Engineer: The target is an antibiotic biosynthesis monooxygenase family protein from Rhodobacterales. Its site mixes nonpolar side chains with charges and exposed backbone, so a binder must cover greasy surface without stranding polar groups.

The target sequence: MTKAAEIVTFRLKPEATPDAFRAAMDTMQPFVDRHGGVISRTLSCDDTGLWTDHILWESLEAAQSLAAQFMEAPETQAARDLIDGPTVEMRHAMVHMQKG

The starting minibinder, 83 residues: QSERSRIIEKLLNGPKFKSKEELIEFVKEVKEVKEKAKEEGNKEEFVKRLKALLSKPGIFRNPFAIYFLKENADEVIEELKSQ

Folding the sequences together gives this model.
Amino acid sequence: MTKAAEIVTFRLKPEATPDAFRAAMDTMQPFVDRHGGVISRTLSCDDTGLWTDHILWESLEAAQSLAAQFMEAPETQAARDLIDGPTVEMRHAMVHMQKG
Amino acid sequence: QSERSRIIEKLLNGPKFKSKEELIEFVKEVKEVKEKAKEEGNKEEFVKRLKALLSKPGIFRNPFAIYFLKENADEVIEELKSQ
């Protein structure tokens, strides 16, 4: 009952490549690890180029805390530079069931 | 098309704001949140206020848009008034 899902969808800027973006996501990992609270994370991209970052969090508070710090953390800069900001949509929801 | 123009278009076409005047007032609120948090030297207050903004439906769940408005409030307001 305390777990939360975070679902973020976005597109990359035209000059970005999947390889560069995956490397940028790896670069932010120390920030994510220090913050804590992530149970699992799945990064996917469909055949239209829409990326989805699906994060299962220990609590809604942890998810909201990282989201509020994301834009100023130095470790997220590389990813922020590749993301087409106007396309970002972020959603938080309480988890009701998880299997697998 | 500039990032500022794209963000303004997304906000005006979203469900939250009924007019550009209403959007101008929101941008002023974002600017005040940044200035009050900086003046008080209180990162926790900024995080709290930003969480509240990000919990709103539509574009307000977009940290990039909120951050852009925070950094570019005067330019956004001027562009909205010129339309």

Analyst: All structures and binding outcomes here are computational estimates, and none has been measured. Each variant makes replacements in the template, the best binder so far.

Engineer: With K10Q and F64G, is binding tightened or loosened?

Analyst: Loosened, by the prediction. Binder F64, in helix 4, nestles among target F70, M71, R80, I83, G85 and V88, while binder K10 hydrogen-bonds to the target's P86 backbone. Glycine would leave that pocket empty, but no reliable pose emerges, and either replacement could contribute.

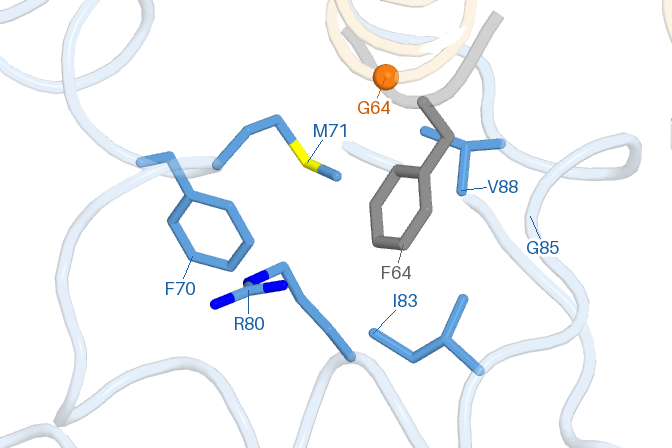
F64G beside target F70, M71 and I83, with the old side chain gray, the new orange and target residues blue. Only one of the repeated predictions is pictured each time, with dashes for its possible hydrogen bonds; the discussion ignores those that don't recur across predictions.

Engineer: Would the L54V, R61G, P63A variant bind better or worse?

Analyst: About the same, as modelled. The smaller residues give up packing on target A67 and M90, but glycine keeps the backbone hydrogen bond to M90, which needs no side chain. New bonds from binder K10 to target V88 and E89 may compensate.

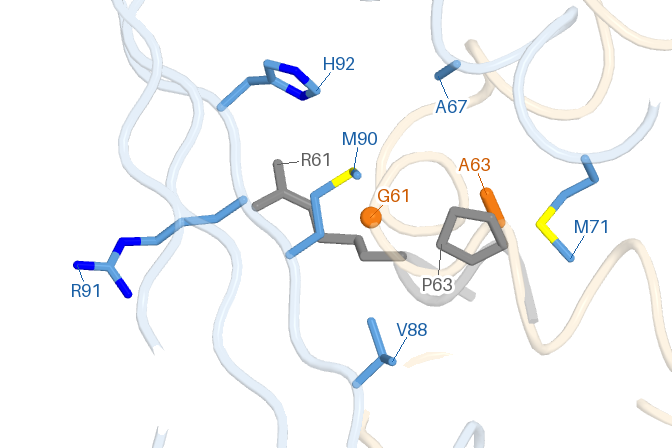
R61G and P63A near target A67, M71 and M90.

Engineer: Does the K10E, P63L, F64Y variant bind more tightly?

Analyst: No, less tightly, the prediction says, and its placement is uncertain. Tyrosine's hydroxyl may suit the largely nonpolar pocket poorly, though replacing the proline against target M90 or reversing the lysine's charge could also matter.

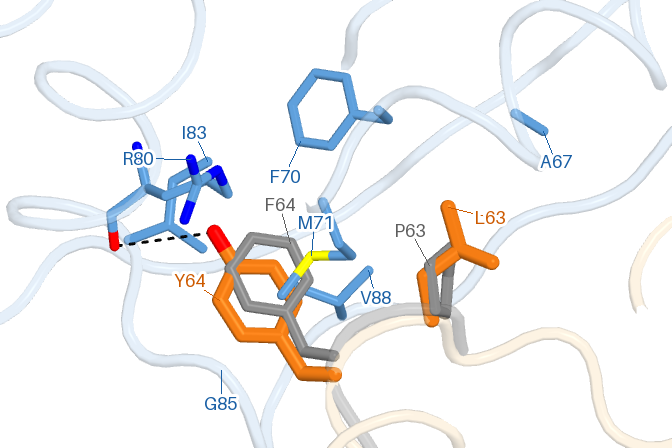
F64Y and P63L near target A67, F70, M71 and V88.

Engineer: Does Y67M tighten or loosen binding?

Analyst: Seemingly neither, in the model. Binder Y67 lies against target M71 and E72. Methionine keeps the nonpolar contact with M71, and binder F46 now meets E72, perhaps covering the loss.

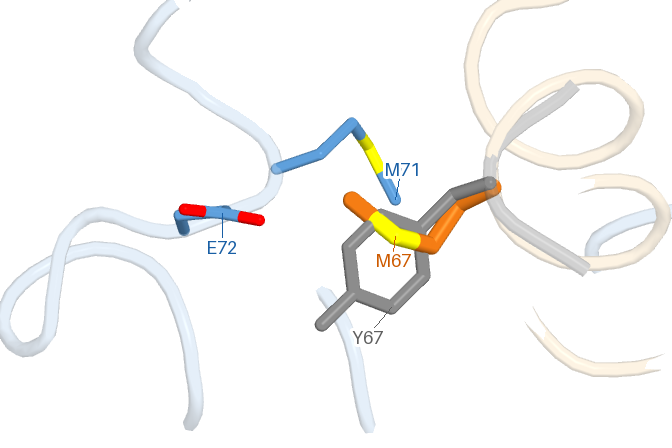
Y67M beside target M71 and E72.

Engineer: Would K10R with L54V bind better or worse?

Analyst: Neither; predicted binding is similar. Arginine bonds to the backbone of target V88 as well as P86, but valine loses target A67, and binder L50 leaves target A68. Gain and loss may cancel.

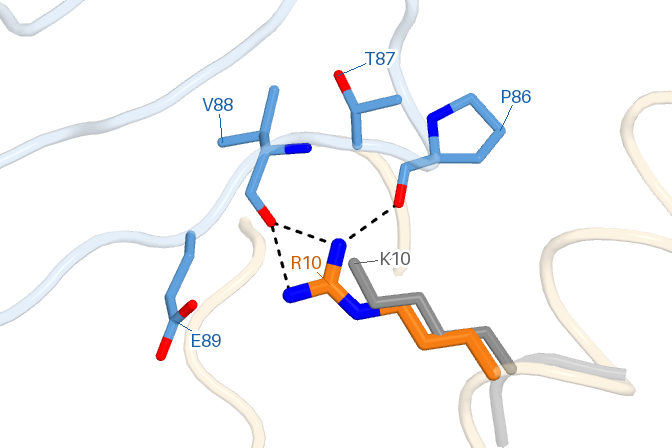
K10R near target P86, V88 and E89.

Engineer: Does N62R bind more tightly than the template?

Analyst: No, it is predicted to bind less tightly. The binder's loop asparagine hydrogen-bonds to the backbone of target G85 and V88. Arginine is probably too long for that close fit, although there is no dependable pose to inspect.

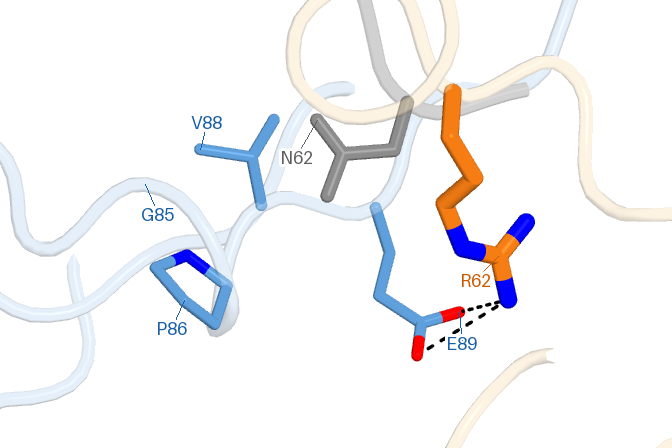
N62R beside target G85, P86 and V88.

Engineer: With L54F and N62Q, is binding tightened or loosened?

Analyst: Neither, going by the prediction. Phenylalanine shifts packing from target A67 to A68, and glutamine loses asparagine's backbone bonds. Binder K10 gains bonds to target V88 and E89, possibly offsetting that.

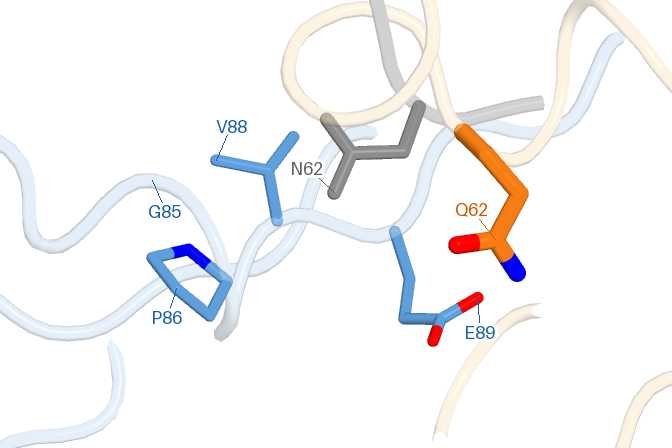
N62Q near target G85, V88 and E89.

Engineer: Would E9N, S55K and K56E together bind better or worse?

Analyst: Better, as computed, and this becomes the template. None of the old residues holds the target steadily, and the new lysine only grazes target Q64. The contacts don't explain the gain.

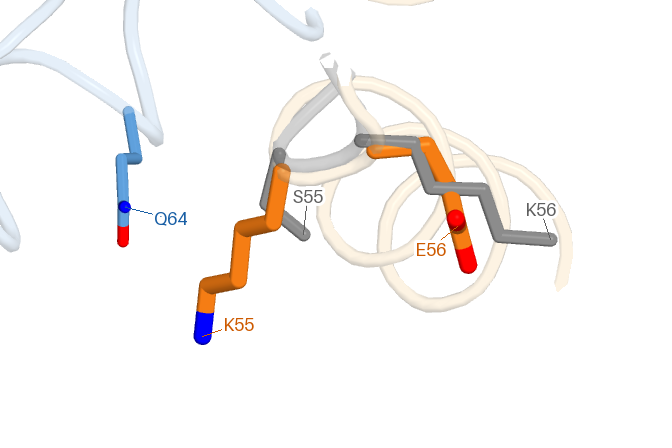
S55K and K56E with target Q64.

Engineer: Does K55S with F60Y bind more tightly?

Analyst: No, about as tightly in the model. The restored serine hydrogen-bonds to target Q64, binder K51 loses target A68, and neither ring at binder position 60 makes lasting contact. The template keeps K55, though it appears dispensable.

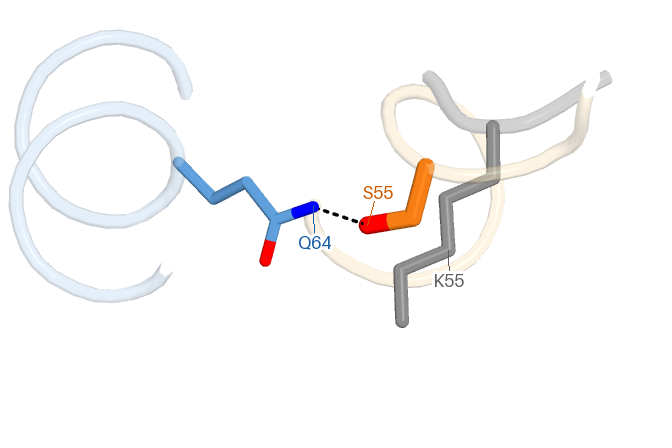
K55S beside target Q64.

Engineer: Do K55T, F64L and Y67Q tighten or loosen binding?

Analyst: They loosen it greatly, by the prediction, leaving no trustworthy pose. Two aromatic rings that cover target M71 disappear together, a likelier cause than losing the lysine's glancing contact, though none is isolated.

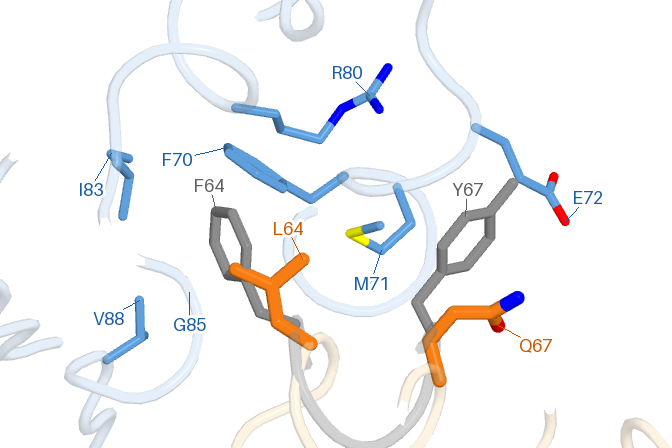
F64L and Y67Q near target F70, M71 and E72.

Engineer: Would the K51Y, N62Q, K70H variant bind better or worse?

Analyst: Worse, as modelled. Tyrosine keeps target Q64 but loses S65 and A68, glutamine trades backbone bonds for one to target E89, and histidine drops the salt bridge to target E72. Binder F64 also loses target F70, R80 and I83, suggesting a poorly seated ring.

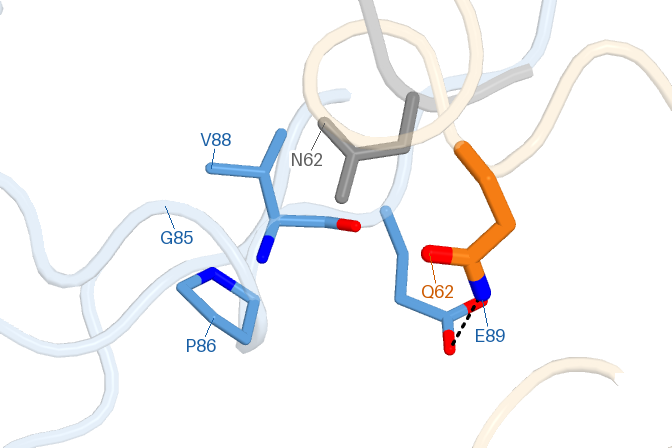
N62Q beside target G85, V88 and E89.

Engineer: Does the K10R, N62Q, F64L variant bind more tightly?

Analyst: No, predicted binding is far weaker, with no settled pose. The first two replacements are each tolerated in other combinations, so suspicion falls on leucine underfilling the phenylalanine's pocket. A combined effect remains possible.

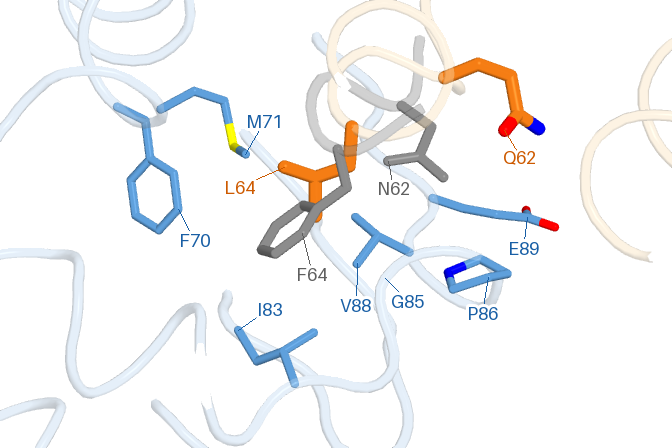
F64L and N62Q near target F70, I83, G85 and V88.

Engineer: With R6L and R61V, is binding tightened or loosened?

Analyst: Loosened, by the look of the model. Leucine still rests on target P86 but cannot make arginine's salt bridge to target D84. Binder position 61 only brushes target M90 before and after, so the bridge is the likelier loss, although other contacts shift too.

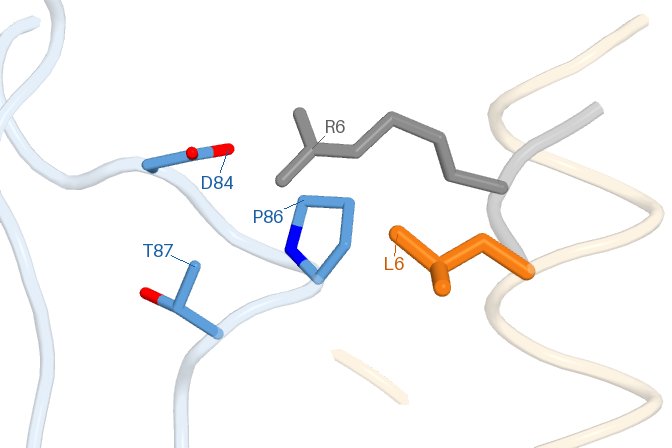
R6L near target D84, P86 and T87.

Engineer: Would R61Y bind better or worse?

Analyst: Neither; computed binding is about the same. Tyrosine turns a marginal contact into packing and hydrogen bonds with target A67 and M90. Added contacts need not bring a net gain.

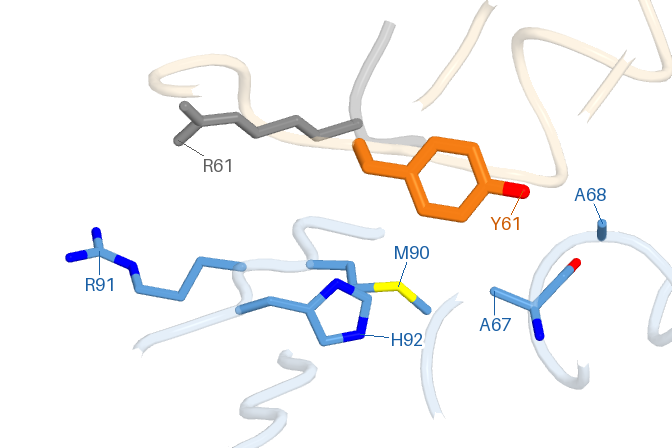
R61Y near target A67, M90 and R91.

Engineer: Does R6K bind more tightly?

Analyst: No, less tightly, according to the prediction. Lysine keeps the charge and the packing on target P86, yet loses the bridge to target D84. Arginine's longer reach and forked hydrogen-bonding tip probably matter here.

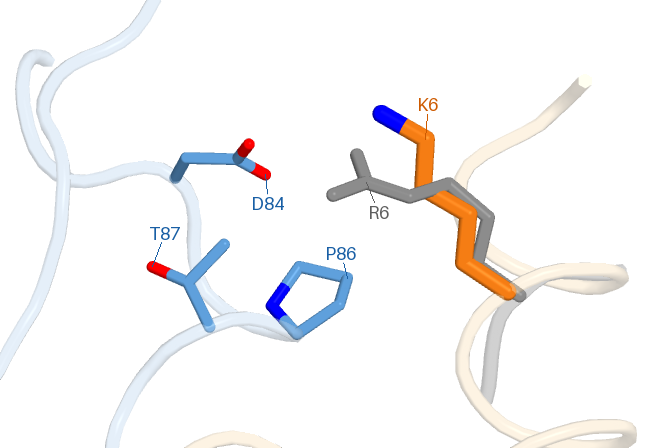
R6K beside target D84 and P86.

Engineer: Does K51S tighten or loosen binding?

Analyst: Apparently neither, as computed. Lysine's packing along target Q64, S65 and A68 gives way to a hydrogen bond with the Q64 backbone, while binder V47 gains target Q69. It looks like an even trade.

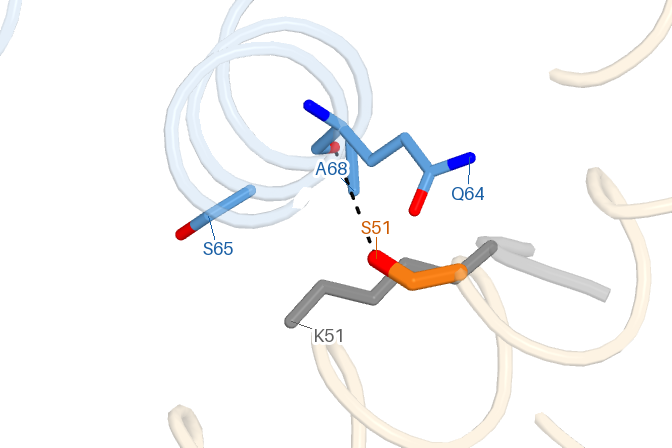
K51S near target Q64, S65 and A68.

Engineer: Would V30L with F60L bind better or worse?

Analyst: Better, in the prediction, and both join the template. Neither position, in helix 2 or the loop, holds the target before or after. Binder K51 gains a salt bridge to target E61, so repacking within the binder may help indirectly.

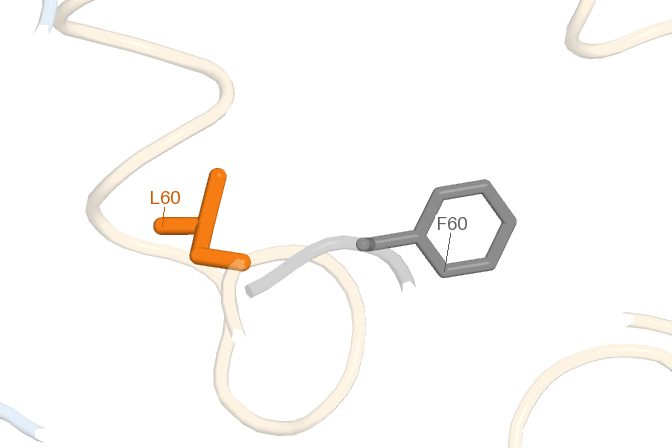
F60L, with no target residue close enough to draw.

Engineer: Does V47F bind more tightly than that template?

Analyst: Yes, more tightly as modelled, and it is carried forward. Valine, in helix 3, scarcely reaches target A68 and Q69. Phenylalanine lies against both and target E72, plausibly burying more of that helix, although binder K51 loses target S65.

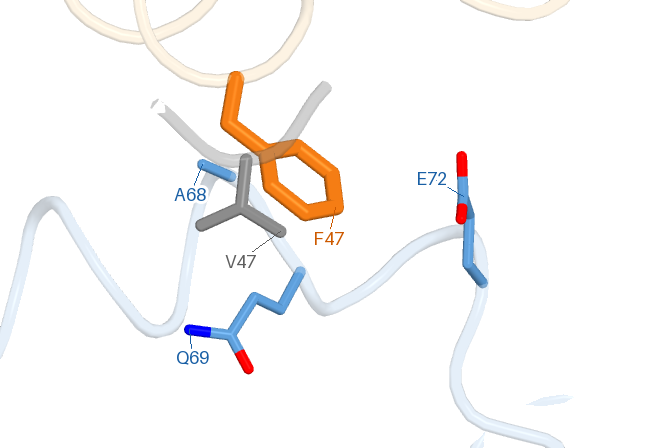
V47F beside target A68, Q69 and E72.

Engineer: With Y67K, is binding tightened or loosened?

Analyst: Sharply loosened, the prediction says. Tyrosine covers target M71 and E72 and hydrogen-bonds to E72. Lysine still contacts M71 and forms a salt bridge to E72, but sits near the positive target R80. Binder K43 loses its own bridge to E72, binder E71 approaches that same acid, and binder I7 leaves target P86. Repulsion and lost contacts probably outweigh the new bridge.

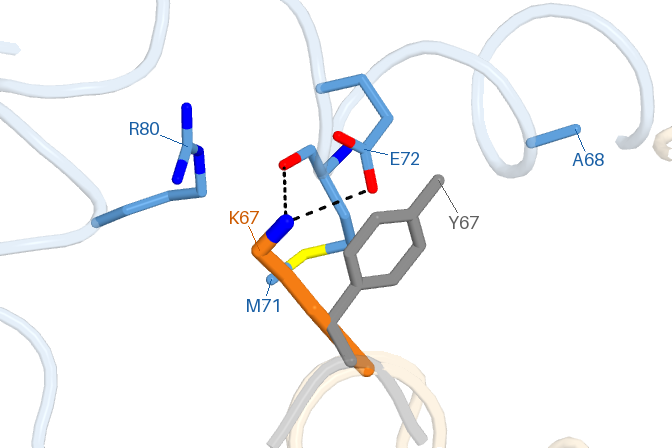
Y67K near target M71, E72 and R80.

Engineer: Which design is best overall?

Analyst: The one carrying E9N, V30L, V47F, S55K, K56E and F60L. It has a confidently modelled interface and is predicted to bind far better than the start.

Its sequence: QSERSRIINKLLNGPKFKSKEELIEFVKELKEVKEKAKEEGNKEEFFKRLKALLKEPGILRNPFAIYFLKENADEVIEELKSQ

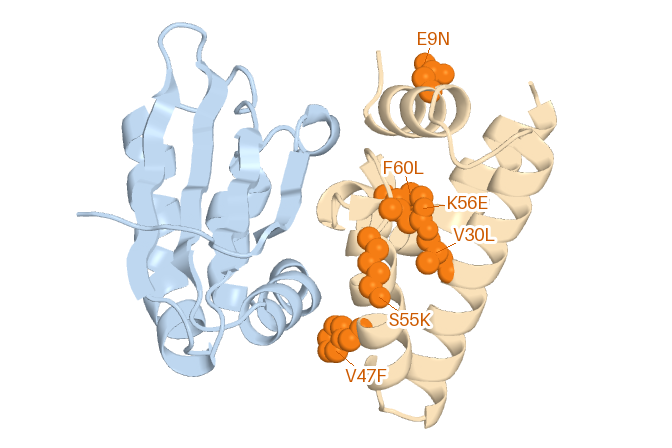
The final complex, target pale blue and binder pale orange, with side chains that differ from the start as orange spheres.

Engineer: What does this target want from a binder?

Analyst: The predictions favor phenylalanine at binder position 64, in the pocket around target F70, M71 and I83. Every variant replacing it fares worse, though none replaces it alone. They also favor binder F47 against the target helix at A68 and Q69, binder R6 paired with target D84, and a compact hydrogen-bonding N62 at the target's G85 and V88 backbone, with glutamine only sometimes tolerated. Binder position 67 suits tyrosine or methionine, uncharged and able to cover target M71.

Binder positions 51, 54 and 61 are more forgiving, and replacements outside the interface can help. The predictions argue against lysine at binder position 6 or 67 and arginine at 62, suggesting that a charge must fit both the local geometry and the charges around it.